The target is a vertebrate KH type-2 domain-containing protein.

Target sequence: MAVQISKKRKFVADGIFKAELNEFLTRELAEDGYSGVEVRVTPTRTEIIILATRTQNVLGEKGRRIRELTAVVQKRFGFPEGSVEVRDGWVIF

Starting antibody Fv, numbered sequentially along each chain: VH: EVQLVQSGAEVKKPGSSVKVSCKASGGIFSRYGYSWVRQAPGQGLEWMGGIILSFGITNYAQKFQGRVTITADESTSTAYMELSSLRSEDTAVYYCARANIEEHVIDSWGQGTLVTVSS VL: NFMLTQPHSVSESPGKTVTISCTRSSGSIGEAYVYWYQQRPGSAPTTVIYRNDERASGVPDRFSGSIDSSSNSASLTISGLKTEDEADYYCQSLDDDTESAVFGGGTKLTVL

A model of the two together, with the target as the first chain:
Amino acid sequence: MAVQISKKRKFVADGIFKAELNEFLTRELAEDGYSGVEVRVTPTRTEIIILATRTQNVLGEKGRRIRELTAVVQKRFGFPEGSVEVRDGWVIF
Amino acid sequence: EVQLVQSGAEVKKPGSSVKVSCKASGGIFSRYGYSWVRQAPGQGLEWMGGIILSFGITNYAQKFQGRVTITADESTSTAYMELSSLRSEDTAVYYCARANIEEHVIDSWGQGTLVTVSS
Amino acid sequence: NFMLTQPHSVSESPGKTVTISCTRSSGSIGEAYVYWYQQRPGSAPTTVIYRNDERASGVPDRFSGSIDSSSNSASLTISGLKTEDEADYYCQSLDDDTESAVFGGGTKLTVL
Repeated sequence: MAVQISKKRKFVADGIFKAELNEFLTRELAEDGYSGVEVRVTPTRTEIIILATRTQNVLGEKGRRIRELTAVVQKRFGFPEGSVEVRDGWVIF
Repeated sequence: EVQLVQSGAEVKKPGSSVKVSCKASGGIFSRYGYSWVRQAPGQGLEWMGGIILSFGITNYAQKFQGRVTITADESTSTAYMELSSLRSEDTAVYYCARANIEEHVIDSWGQGTLVTVSS
Repeated sequence: NFMLTQPHSVSESPGKTVTISCTRSSGSIGEAYVYWYQQRPGSAPTTVIYRNDERASGVPDRFSGSIDSSSNSASLTISGLKTEDEADYYCQSLDDDTESAVFGGGTKLTVL
């Protein structure tokens, strides 16, 4: 069932979501040098960009770990299948 | 390419400060990182620090901690580096570099700003 | 804390192949991505290789990057050398302990 919410409620819900996502990722990626998260919503999906200093550990062999993280985030936060993607980002440059 | 335009060369006295600007064009400013790298005459590249505005992250090389301040102004698409308590050893070309955070790559470099510290 | 050590200079003839090494002093070279930058005299640096072995946009395929865990080093290899390849080359990696970018000392490539 699709639920439409007001722009004001969506803005607040997005802020709560980002805070809860950040808390979850802080714990999940504590040993990977987690530094932050950015959430980008597009018409077709939500992109979640994770910053961590040990980028190769977050990605995992052939991207396995970041796909596992995507699945965990999808289930934990109630995203429909295929509507969310977790990506790694470059934290130090 | 000409997407990062830095402020002009400066001549400074020891003990003063310098603030170099780096105006970015193209793309959404807050989605990139902005790094500062300097190069003394005849020397190699030395990282000073960087900023990612959208993540609220600023990093400084330990050598410059306490003397360098890196900021950005989204409304003008401009990154800044300020170096205080200047010494003759700070004479260098200062480069800004733009990082595509998602691609893990520096995709653009500014033209460089020569800062000369002399009495 | 670690350092990246490069040879001070290398030289080779046009058409030949050169390899520039970048050795990490402590910790594993595979711990973080390695990047390579080219700087021609009087010019700003440009990115040649990112993420160990990926070529930046516009970089010819005769440039390649590699990692060697046994020697704890990265390498930039340039085949089919051209005189326009004369430049300084810098490797760079991340020190996650200090959250800092670390540059190698640079290598001057001469094509003669």

All structures and binding effects described here come from computation, not measurement.

## Design 1

Q: Light L94, in CDR-L3, rests against target T53 and I92. In which direction does L94D push binding?

A: Upward, by prediction, and this design becomes the template. The aspartate still touches I92 and hydrogen-bonds to target W90, whose ring NH probably favors a polar partner.

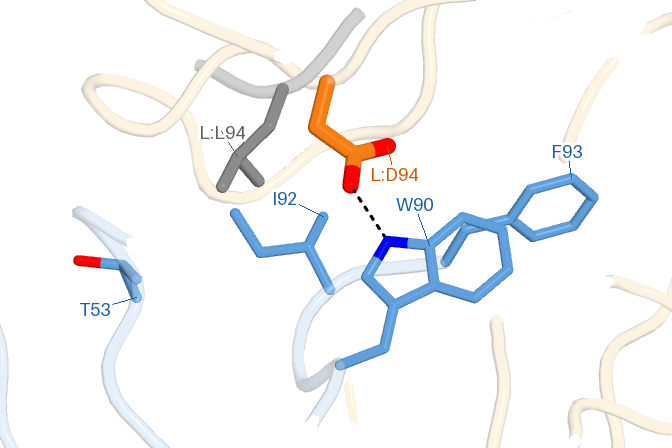
Light L94D (old side chain gray, new orange) with target T53, W90, I92 and F93 (blue). The close-ups each come from a single predicted structure, whose polar contacts are dashed; the description keeps to bonds found in a majority of the models.

## Design 2

Q: Light Q92 touches target F93, and light D94 bonds to target W90. Do Q92F and D94I together improve complementarity?

A: No, predicted binding worsens. Both new side chains contact W90, but the hydrogen bond from light 94 disappears. That may be the cost, though neither change is tested alone.

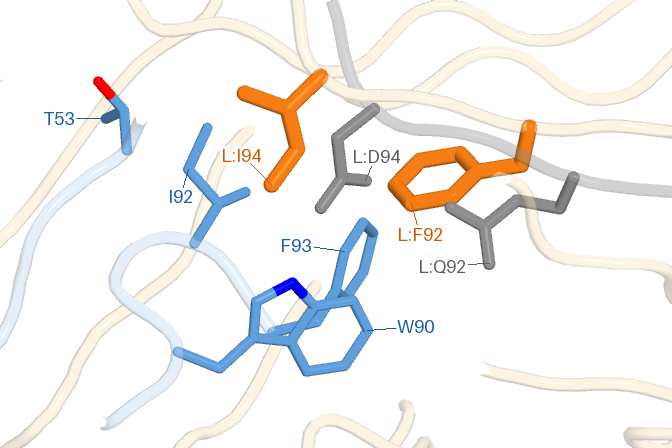
Light D94I and Q92F with target T53, W90, I92 and F93.

## Design 3

Q: Heavy E102, in CDR-H3, salt-bridges target R40 and touches I49 and R87; light A56, in CDR-L2, makes no lasting contact. Do heavy E102I and light A56F make the association less stable?

A: No, the modelled association becomes more stable, and both join the template. The isoleucine lies against target I49, while the phenylalanine finds no steady partner. A hydrophobic match with I49 is plausible, but the changes' contributions cannot be separated.

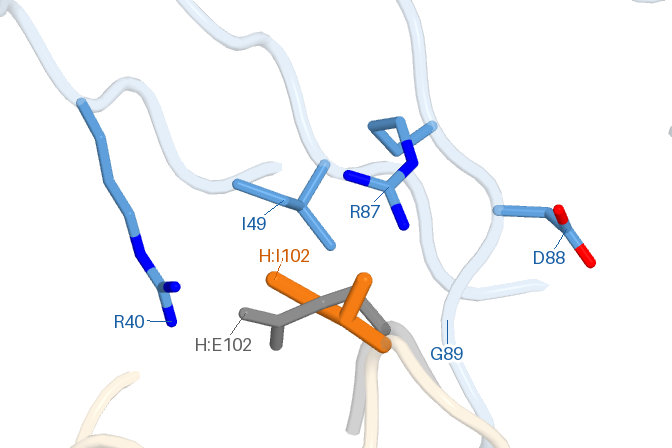
Heavy E102I with target R40, I49 and R87.

## Design 4

Q: Heavy S35, in CDR-H1, hydrogen-bonds to target F93's backbone; heavy S54, in CDR-H2, grazes target E38. Do S35P and S54H improve binding, or are they a liability?

A: They are a large predicted liability. Proline still touches F93 but cannot donate that bond, and histidine only brushes E38. Proline may also strain the backbone, though either change could be responsible.

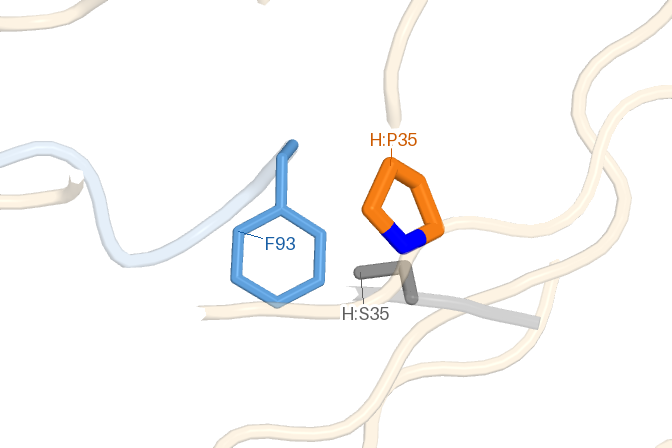
Heavy S35P with target F93.

## Design 5

Q: Light D94 bonds to target W90 and touches I92. Which way does D94W push binding?

A: Sharply downward, in the prediction. The model gives no reliable placement, so new contacts are unknown. Tryptophan is probably too bulky and cannot accept the hydrogen bond.

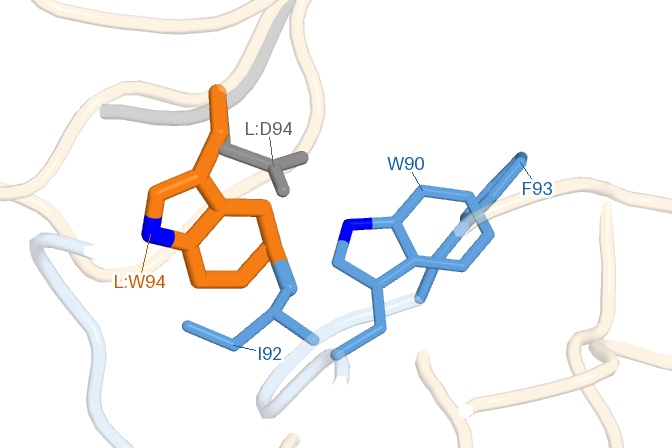
Light D94W with target W90, I92 and F93.

## Design 6

Q: Light D95, in CDR-L3, only skims target I92. Does D95Y improve the fit?

A: No, computed binding worsens. Tyrosine makes equally faint contact, while heavy-chain contacts with target V91 and F93 are lost, suggesting an indirect effect.

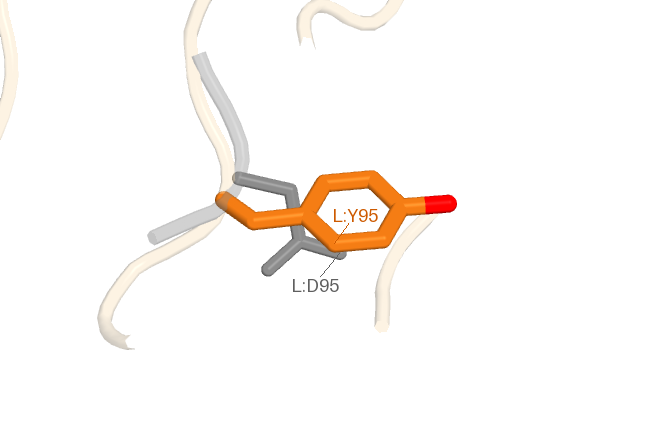
Light D95Y, with no target residue close enough to draw.

## Design 7

Q: Light A101, in CDR-L3, sits against target F93. Does A101L destabilize the association?

A: Yes, it is predicted to be far less stable. No dependable bound arrangement emerges; the space beside F93 may be too tight for leucine.

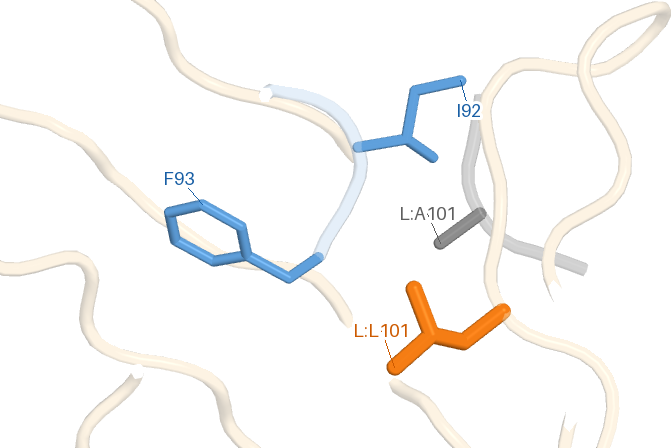
Light A101L with target I92 and F93.

## Design 8

Q: Light D96, in CDR-L3, touches target T53 and salt-bridges R54. Is D96V an improvement or a liability?

A: It greatly improves predicted binding and enters the template. Valine gives up the salt bridge but still contacts both residues, and contacts around target F93 rearrange. It may suit the nonpolar parts of T53 and R54, while neighboring light D97 pairs with the charge.

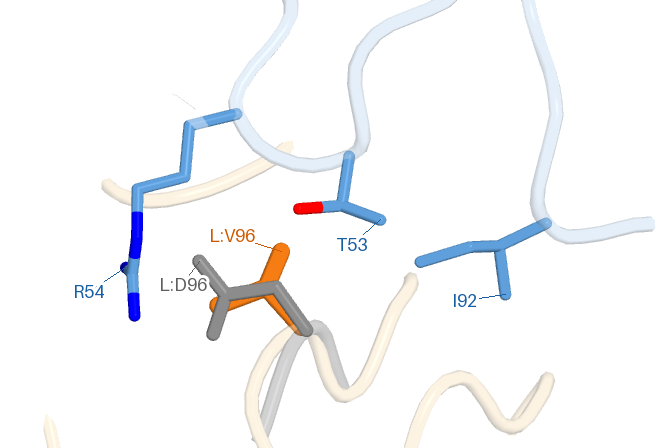
Light D96V with target T53, R54 and I92.

## Design 9

Q: Light D97 forms a salt bridge with target R54. In which direction does D97P move binding?

A: Downward, as modelled. Proline has no lasting target contact, and losing this remaining charge partner for R54 is the likely reason.

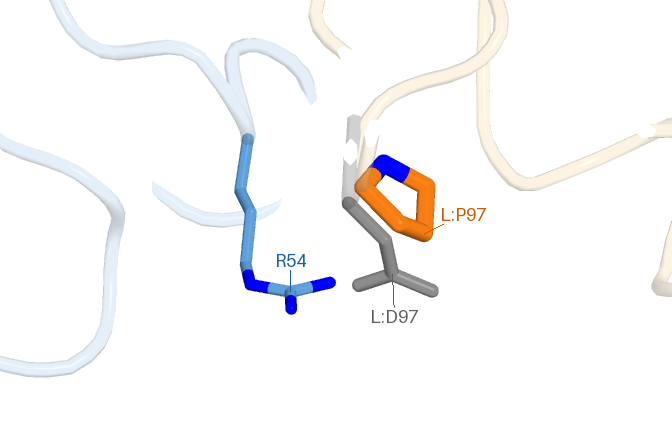
Light D97P with target R54.

## Design 10

Q: Heavy H104, in CDR-H3, nestles among target T55, D88, G89 and W90, hydrogen-bonding to D88's side chain and backbone. Does H104G improve complementarity?

A: No, predicted binding is far worse. Glycine scarcely reaches W90, and the loss of both the ring's packing and its hydrogen bonds probably explains the drop.

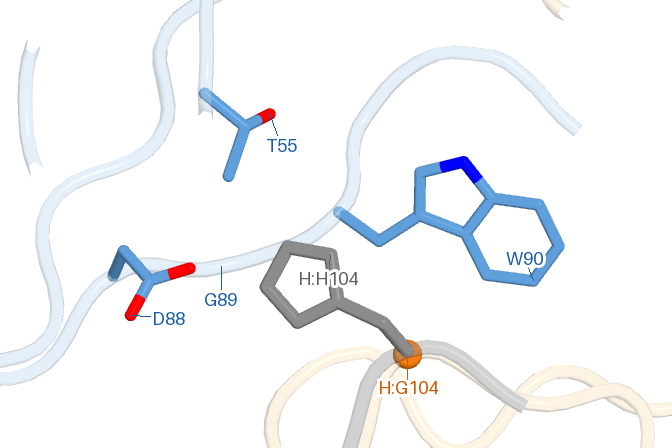
Heavy H104G with target T55, D88, G89 and W90.

## Design 11

Q: Heavy G33, in CDR-H1, grazes target F93, while heavy H104 bonds to target D88. Do G33L and H104V make the association less stable?

A: Yes, far less stable by computation. The structure is too uncertain to read contacts from. Valine cannot reproduce histidine's bonds, but this pair alone cannot show which change matters.

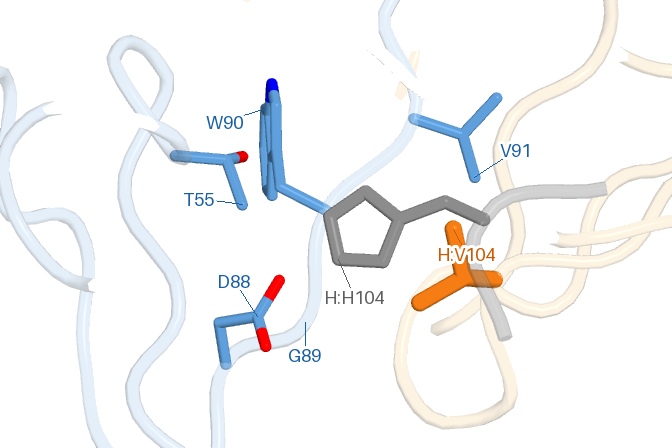
Heavy H104V with target T55, D88, G89 and W90.

## Design 12

Q: Heavy S35 touches target F93, and heavy A99, in CDR-H3, touches target W90 and F93. Do S35A and A99L help binding or hinder it?

A: Together they hinder predicted binding. Both positions keep their partners while nearby contacts shift. Leucine may crowd the aromatic rings, but the contacts offer no clear explanation.

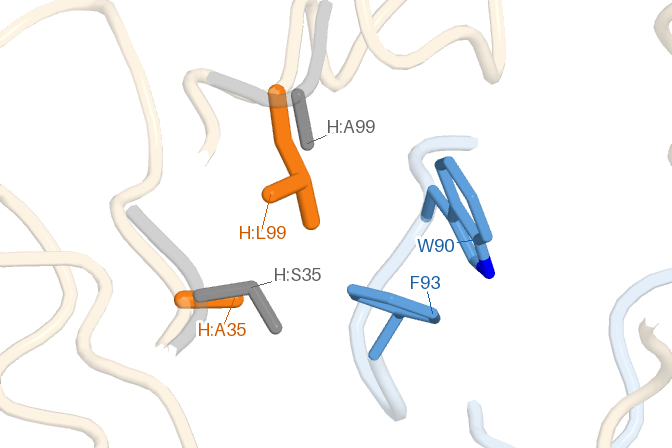
Heavy A99L and S35A with target W90 and F93.

## Design 13

Q: Heavy R31, in CDR-H1, lies against target R40, bringing two positive charges together. Where does R31Q push binding?

A: Nowhere much; the prediction stays put, and so does the template. Glutamine keeps the contact without the charge, suggesting that the repulsion costs little.

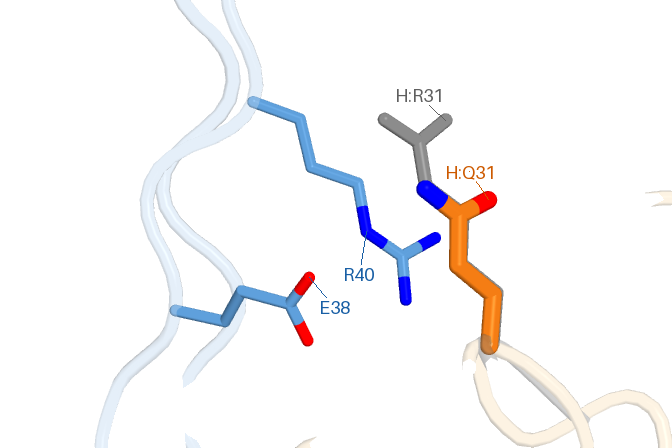
Heavy R31Q with target E38 and R40.

## Design 14

Q: Heavy H104 bonds to target D88 and touches T55, G89 and W90. Does H104V alone improve complementarity?

A: No, computed binding worsens greatly, with no trustworthy placement. Valine is therefore damaging even without heavy G33L, probably because a short nonpolar branch cannot replace a hydrogen-bonding ring.

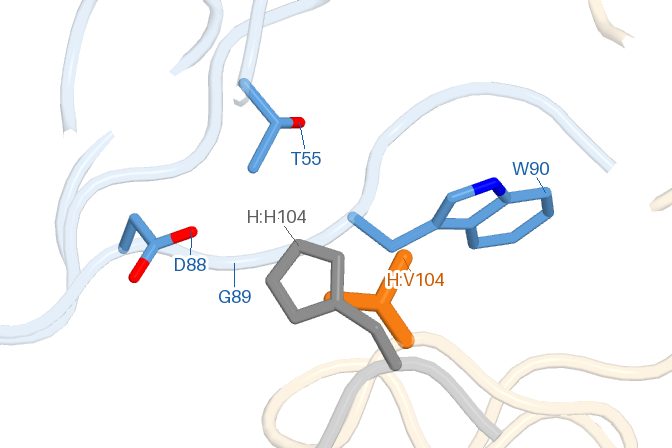
Heavy H104V with target T55, D88, G89 and W90.

## Design 15

Q: Heavy G33 has only marginal contact with target F93. Does G33K make the association less stable?

A: No, predicted stability is about the same, and the template keeps glycine. Lysine hydrogen-bonds to the backbone of target V91 and I92 and touches V91 and F93. Lost neighboring contacts, or the cost of burying a charge, may offset these gains.

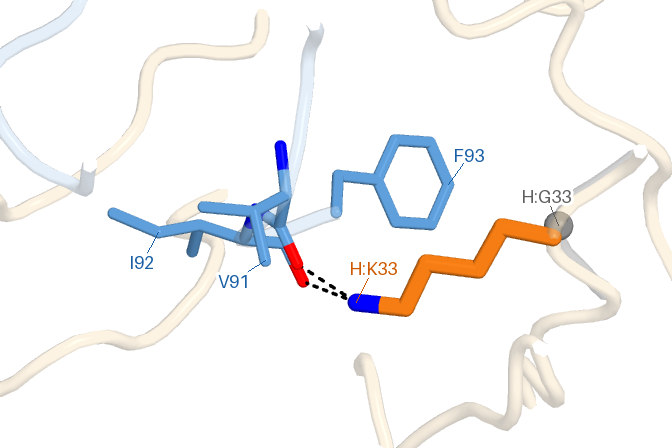
Heavy G33K with target V91, I92 and F93.

## Design 16

Q: Light E99, in CDR-L3, rests on target T53. Does E99Y improve binding, or is it a liability?

A: It is a large liability in the prediction. Tyrosine still touches T53, while heavy-chain contacts around target F93 reshuffle. These contacts do not explain so large a loss.

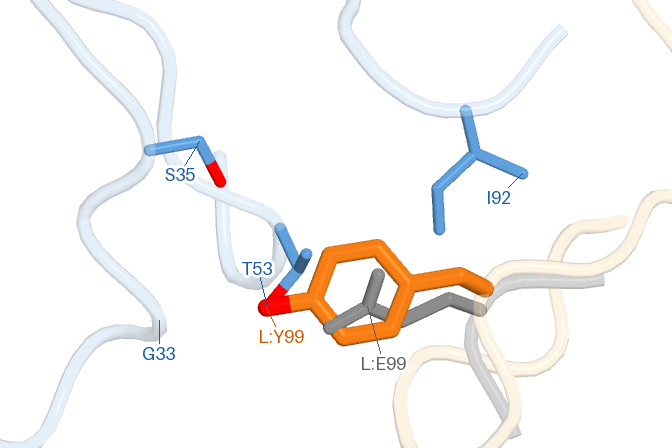
Light E99Y with target G33, S35, T53 and I92.

## The resulting antibody

The best is design 8, which carries heavy E102I and light A56F, L94D and D96V. It is predicted to bind far better than the starting antibody, with a confidently modelled interface.

Final sequence: VH: EVQLVQSGAEVKKPGSSVKVSCKASGGIFSRYGYSWVRQAPGQGLEWMGGIILSFGITNYAQKFQGRVTITADESTSTAYMELSSLRSEDTAVYYCARANIIEHVIDSWGQGTLVTVSS VL: NFMLTQPHSVSESPGKTVTISCTRSSGSIGEAYVYWYQQRPGSAPTTVIYRNDERFSGVPDRFSGSIDSSSNSASLTISGLKTEDEADYYCQSDDVDTESAVFGGGTKLTVL

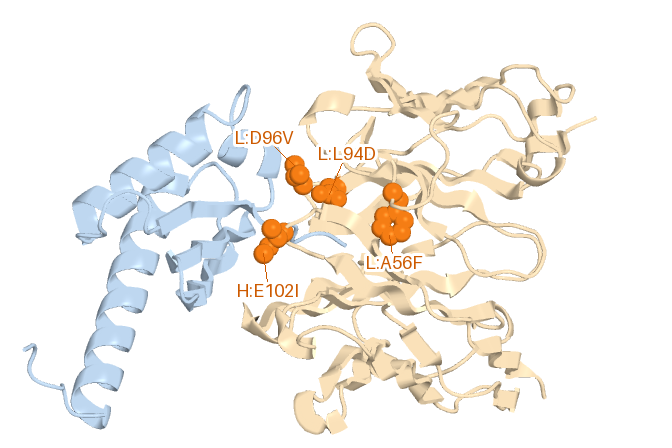
The whole final complex, with the target pale blue, the antibody pale orange and changed side chains as orange spheres.

## What this target wants

The predictions favor a binder that surrounds the target loop from W90 to F93. Heavy W47, I52, A99, I101 and I106 supply nonpolar surfaces, and heavy I101 also forms a backbone hydrogen bond with W90. Two polar side chains appear especially useful: histidine at heavy 104, bonding to target D88, and aspartate at light 94, bonding to target W90.

On the target's strands, the modelled contact is largely hydrophobic: heavy F55 covers target G36 to E38, I49 and L51, and heavy I102 also meets I49, though its benefit is seen only alongside light A56F. Around target T53 and R54, the predictions favor valine at light 96 for packing, aspartate at light 97 for the salt bridge, and glutamate over tyrosine at light 99.

They disfavor tryptophan at light 94, tyrosine at light 95, proline at light 97, leucine at light 101, and glycine or valine at heavy 104. Paired changes involving light 92, heavy 35 or heavy 99, all beside target F93, also fare worse. Extra hydrogen bonds from heavy 33 and removal of the charge at heavy 31 bring no clear predicted gain.